# Nanobody swaps against a Desulfobacter DUF2383 protein

The target was a DUF2383 domain-containing protein from Desulfobacter.

Target sequence: MDKKRTLKTLDQLIQLETKAVRTYDQALETVTDSVIRAQLEDLKARHADHAEQLSSEVLKMANEMIAKHWDAITSAALREPLPDCGPKIRIVANG

Starting nanobody, numbered sequentially: QVQLVESGGGLVQPGRSLRLSCAASGYISPAAPRAWYRQAPGKQRELVASISFLGGTDYADSVKGRFTISRDNGKNTVYLQMNSLKPEDTAVYYCNVEFYNYWGQGTQVTVSS

All structures and binding outcomes here were computed, and none was checked by experiment.

## L54→N

Binder L54 in CDR2 lay against target L7, K8 and D11, with a backbone hydrogen bond to D11. Once asparagine was introduced, the predicted verdict was severe impairment. No reliable pose emerged, suggesting that this patch needed leucine's nonpolar bulk.

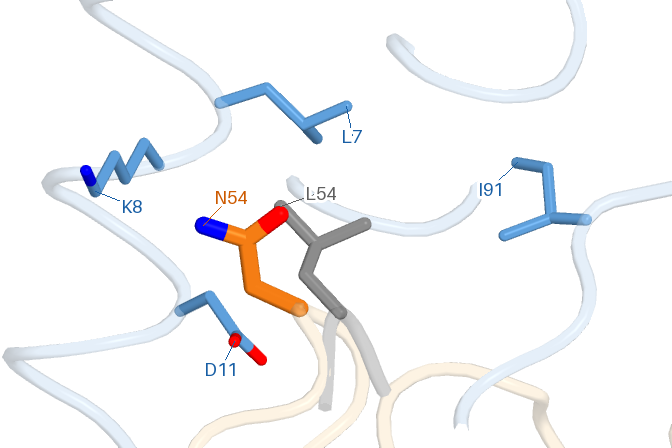
L54→N overlaid on the earlier pose near target L7, K8 and D11, with the old side chain gray, the new one orange and target residues blue. The close-ups each come from a single predicted structure, whose polar contacts are dashed; the description keeps to bonds found in a majority of the models.

## P30→S

Binder P30 in CDR1 rested on target L59. Judged against the starting design, serine improved predicted binding. The pose shifted, and the new hydroxyl hydrogen-bonded to target S55, probably explaining the gain. Binder F53 also reached target L59, while binder F99 left target I14. This variant became the incumbent.

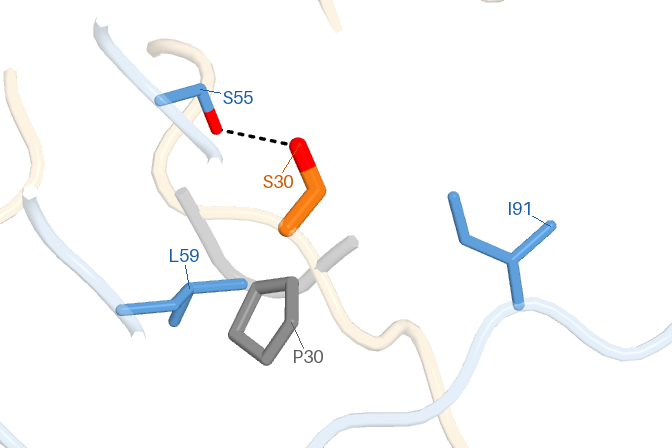
P30→S with target S55, L59 and I91.

## A32→I

Binder A32 in CDR1 only grazed target S55. For predicted binding, isoleucine was inconsequential. It packed against that serine, and the shifted pose brought binder F99 to target I14 and E17, but the extra contact apparently bought little. Alanine stayed.

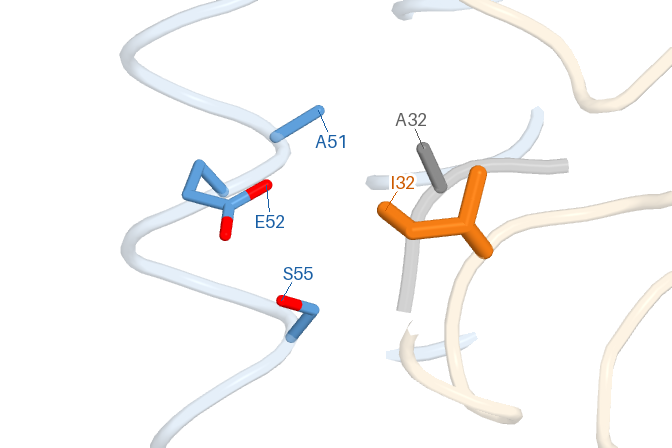
A32→I with target A51, E52 and S55.

## F53→M

Binder F53 in CDR2 covered target V58, L59 and A62, and its backbone hydrogen-bonded to target D11. With methionine introduced, the modelled verdict was a large impairment. No dependable pose remained. A flexible chain perhaps could not replace a flat, rigid ring on this hydrophobic patch.

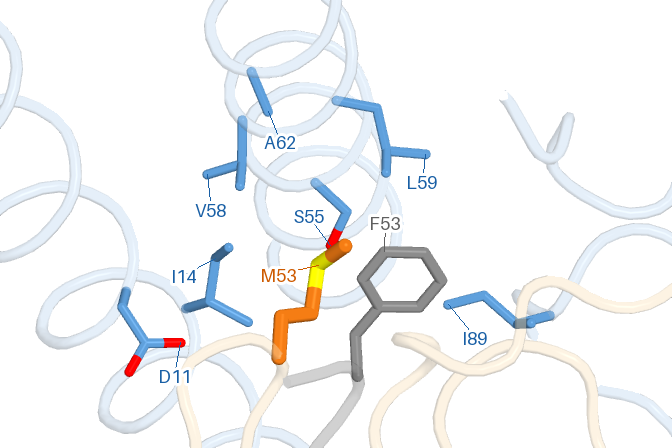
F53→M with target D11, V58, L59 and A62.

## S30→V

Binder S30 hydrogen-bonded to target S55. Against the incumbent, valine diminished predicted binding. In a shifted pose it merely brushed target S55 and L59, so the missing hydroxyl was the likely cost.

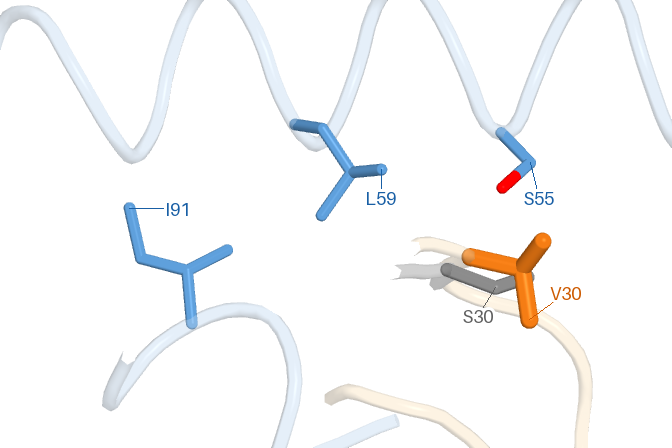
S30→V with target S55, L59 and I91.

## F53→W, L54→H and T57→Q

In CDR2, binder F53 covered target V58, L59 and A62, binder L54 met target L7, K8 and D11, and binder T57 skimmed target Q15. For predicted binding, the trio was very harmful. No convincing pose formed. Disturbing both hydrophobic residues was a plausible cause, though no single swap could be blamed.

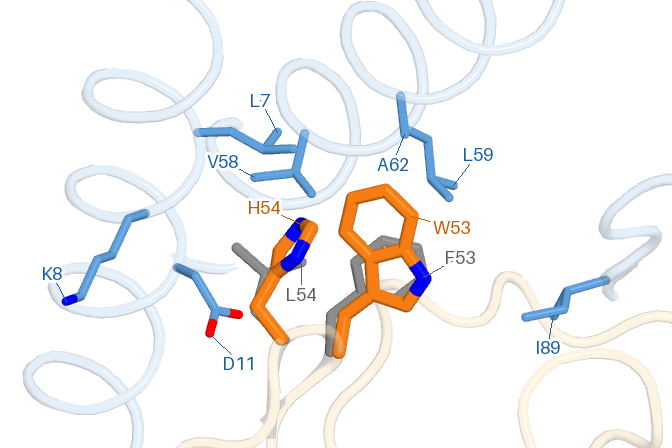
F53→W and L54→H overlaid on the earlier pose near target L7, D11, V58 and L59.

## A31→P

Binder A31 in CDR1 touched target S55, V58 and L59, with a backbone hydrogen bond to S55. With proline introduced, the computed verdict was impairment. The packing survived, but the bond vanished, probably because proline has no amide hydrogen. The shifted pose also pulled binder F53 off target L59 and A62, despite new contacts with target E17 and E29.

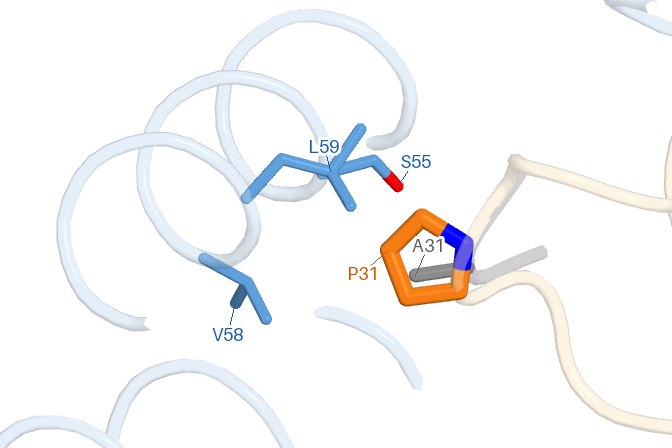
A31→P with target S55, V58 and L59.

## A31→G, A32→L and Y100→K

Binder A31 bonded to target S55 and touched V58 and L59, binder A32 grazed target S55, and binder Y100 in CDR3 now leaned on target I91. Judged against the incumbent, the combination improved predicted binding.

Glycine kept the backbone bond to target S55, leucine added another while packing on target A51 and S55, and lysine formed a salt bridge with target E52. Binder S50 lost its hydrogen bond to target R22. The added packing and charge pairing may both have helped, but neither was isolated. All three swaps entered the incumbent.

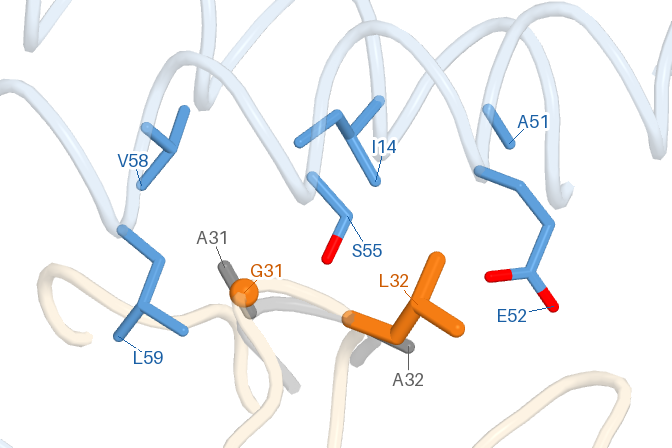
A31→G and A32→L with target A51, S55, V58 and L59.

## L32→R

Binder L32 sat on target A51 and S55, bonding to the latter through its backbone. For modelled binding, arginine was very harmful. It formed a salt bridge with target E52, but the pose moved and leucine's contacts disappeared. Binder S50 regained target R22, while binder G56 lost its bond to target Q15. A long, charged side chain apparently fitted this spot poorly.

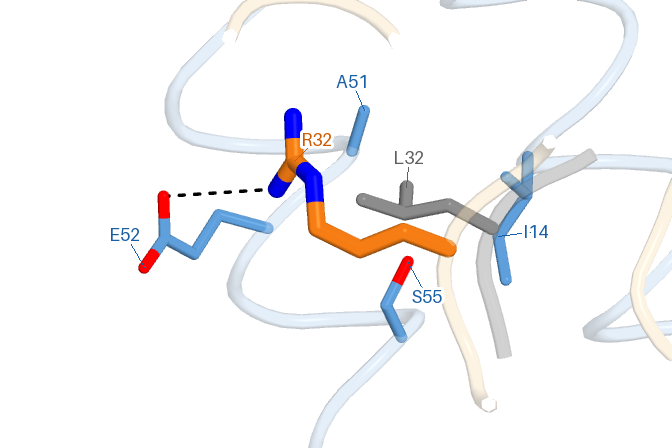
L32→R with target A51, E52 and S55.

## I28→W

Binder I28 in CDR1 hardly reached target P87. With tryptophan introduced, the predicted verdict was essentially no change. The ring only skimmed target V92, and the shifted pose cost binder D58 its packing on target K19. Position 28 seemed too peripheral to matter, and isoleucine stayed.

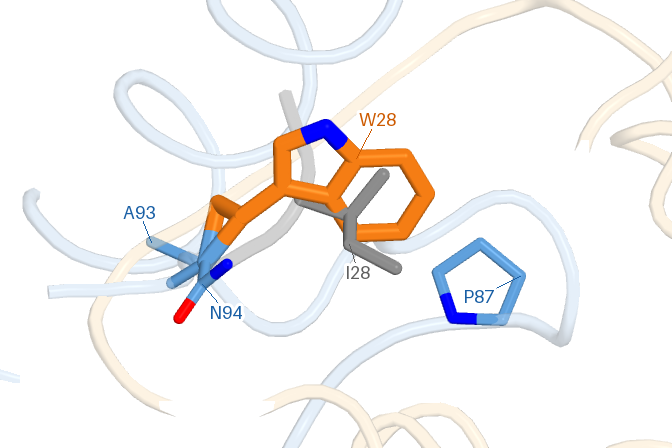
I28→W with target P87, A93 and N94.

## G31→S, P33→A and E98→T

Binder G31 bonded to target S55, binder P33 rested on target I14, and binder E98 in CDR3 touched target T18 and paired with R22. Against the incumbent, these swaps sharply diminished predicted binding. No trustworthy pose remained. Removing the proline ring or the negative charge could have contributed, but their effects were inseparable.

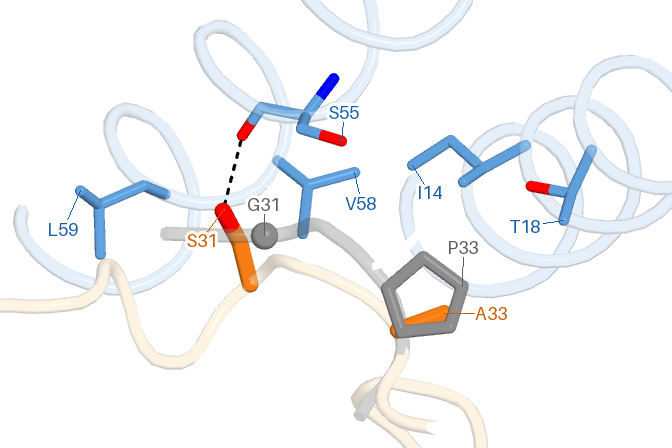
G31→S and P33→A with target I14, T18 and S55.

## G31→S

Binder G31 contributed just its backbone bond to target S55. For predicted binding, serine alone was harmful, though less so than the preceding trio. It hydrogen-bonded to target S55 and packed on V58, but binder F53 lost target L59. That loss may have outweighed the new bonding.

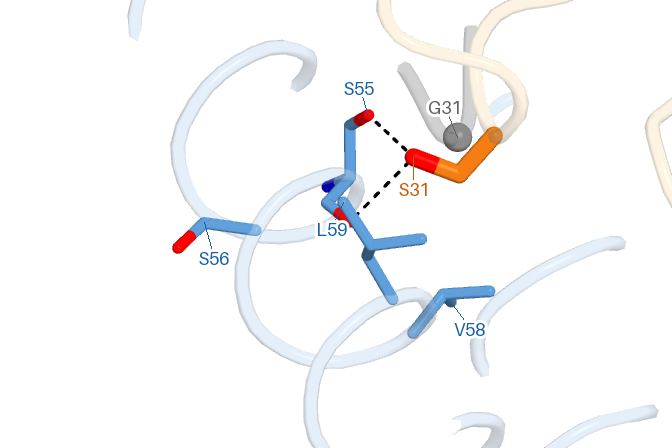
G31→S with target S55, V58 and L59.

## S30→E, L54→S and D58→L

Binder S30 by now only brushed target S55 and L59. In CDR2, binder L54 met target L7, K8 and D11, while binder D58 touched target K19 and paired with R22. With all three swaps introduced, the predicted verdict was severe impairment. The pose was unresolved. Losing leucine 54 was a reasonable suspect, given the asparagine result, but was not isolated here.

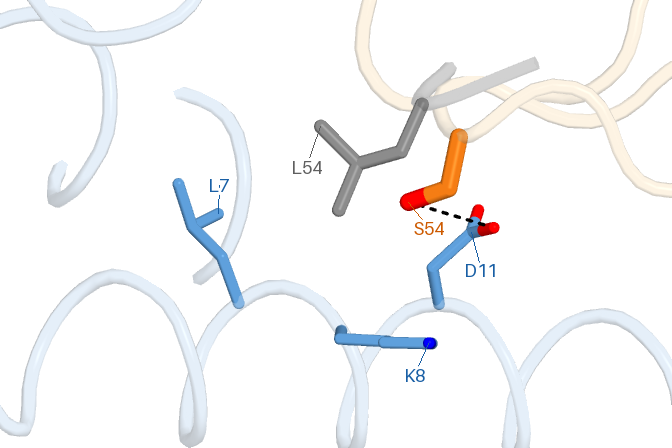
L54→S with target L7, K8 and D11.

## S29→I, G31→N and F53→H

Binder S29 in CDR1 skimmed target L59 and K88, binder G31 bonded to target S55, and binder F53 covered target V58, L59, A62 and I89. Against the incumbent, this set greatly diminished modelled binding. No credible pose emerged. Polar histidine may have suited the hydrophobic patch badly, although the other swaps could have shared responsibility.

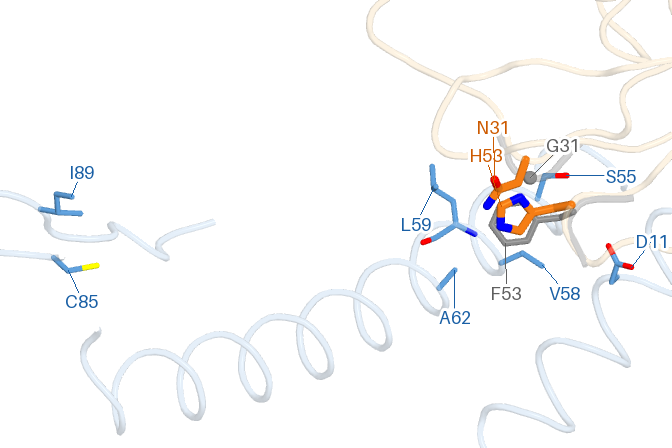
F53→H and G31→N with target S55, V58, L59 and A62.

## S29→G

Binder S29 had only glancing contact with target L59 and K88. For predicted binding, glycine was inconsequential. The pose shifted and it still grazed target L59, suggesting that the serine side chain contributed little. The incumbent stood.

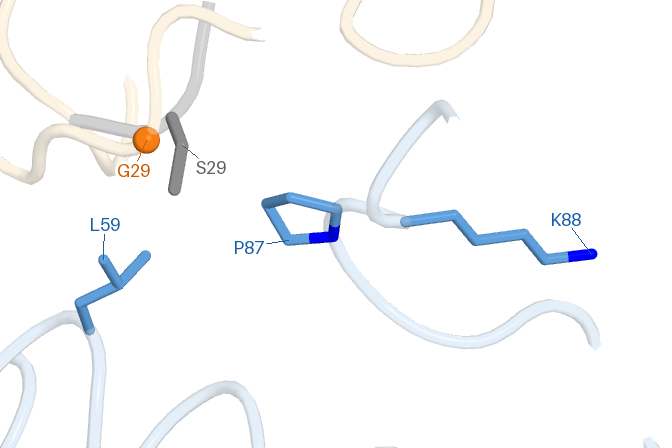
S29→G with target L59, P87 and K88.

## S29→N, G31→F and F99→L

Binder S29 skimmed target L59 and K88, binder G31 bonded to target S55, and binder F99 in CDR3 lay across target T18, V21, A48 and A51. With these swaps introduced, the computed verdict was little change.

In a shifted pose, asparagine hydrogen-bonded to target S55, and the new phenylalanine covered target V58, L59, A62 and P87. Leucine 99 missed target A51, and binder L32 lost its hold on target A51 and S55. Gains and losses seemingly cancelled, and nothing was carried forward.

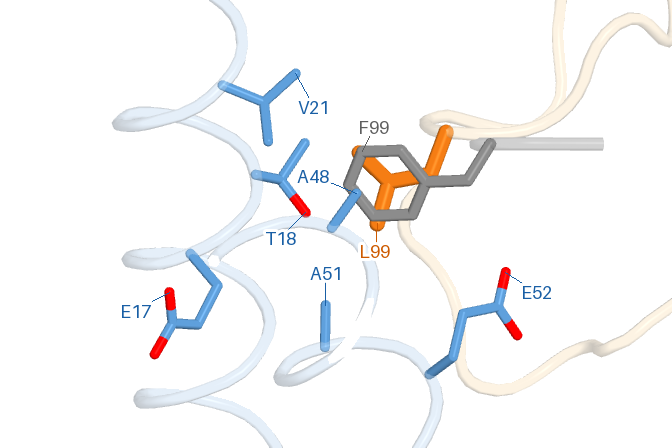
F99→L with target T18, V21, A48 and A51.

## D58→N

Binder D58 touched target K19 and formed a salt bridge with R22. Against the incumbent, asparagine left predicted binding about the same. It scarcely reached target R22, and the shifted pose moved the hydrogen bond with target Q15 from binder G56 to binder S52. The bridge seemed dispensable, perhaps because binder E98 offered another negative charge nearby. Aspartate stayed.

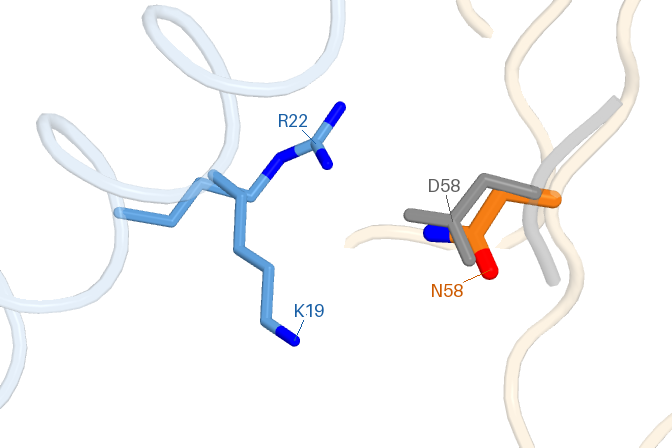
D58→N with target K19 and R22.

## F99→M

Binder F99 covered target T18, V21, A48 and A51. For predicted binding, methionine was beneficial, and it was kept. It touched the same residues in a shifted pose, while binder S50 regained its bond to target R22 and binder G56 lost target Q15. Flexibility may have allowed a closer fit, but the contacts alone did not explain the gain.

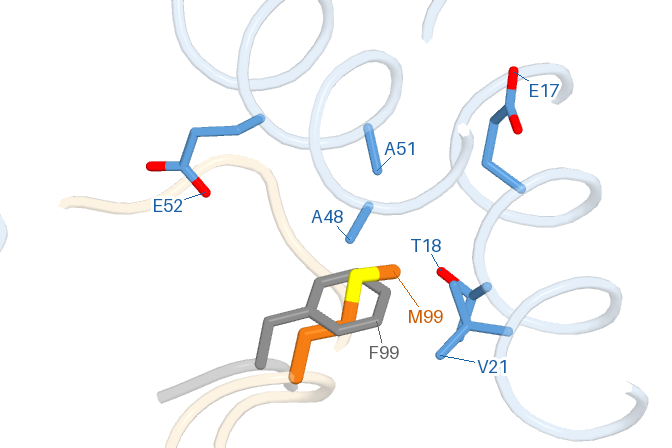
F99→M with target T18, V21, A48 and A51.

## The overall best design

That variant was the best, carrying P30→S, A31→G, A32→L, F99→M and Y100→K. Its predicted binding was far better than the starting design's, with a confidently modelled interface.

Final sequence: QVQLVESGGGLVQPGRSLRLSCAASGYISSGLPRAWYRQAPGKQRELVASISFLGGTDYADSVKGRFTISRDNGKNTVYLQMNSLKPEDTAVYYCNVEMKNYWGQGTQVTVSS

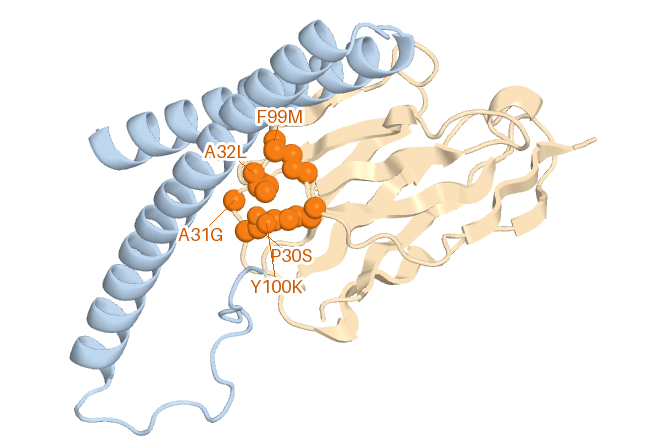
The whole final complex, with the target pale blue, the binder pale orange and changed side chains as orange spheres.

## What this target wanted

The predictions favored hydrophobic CDR2 anchors: binder F53 over target V58, L59 and A62, and binder L54 against target L7 and K8, both with backbone bonds to target D11. Every variant that replaced either lost its reliable pose.

Around target S55, they favored serine at binder position 30 and the G31–L32 pair, with its backbone hydrogen bonds and nonpolar packing. In CDR3, they favored methionine 99 across target T18, V21, A48 and A51. Binder K100 paired with target E52, binder E98 with target R22, and binder P33 covered target I14, though none was tested alone.

Binder positions 28, 29 and 58 tolerated the single swaps tried. By these predictions, the choices to avoid were valine at 30, proline or serine at 31, arginine at 32, methionine at 53 and asparagine at 54. A new hydrogen bond or salt bridge was a poor trade when existing nonpolar packing was lost with it.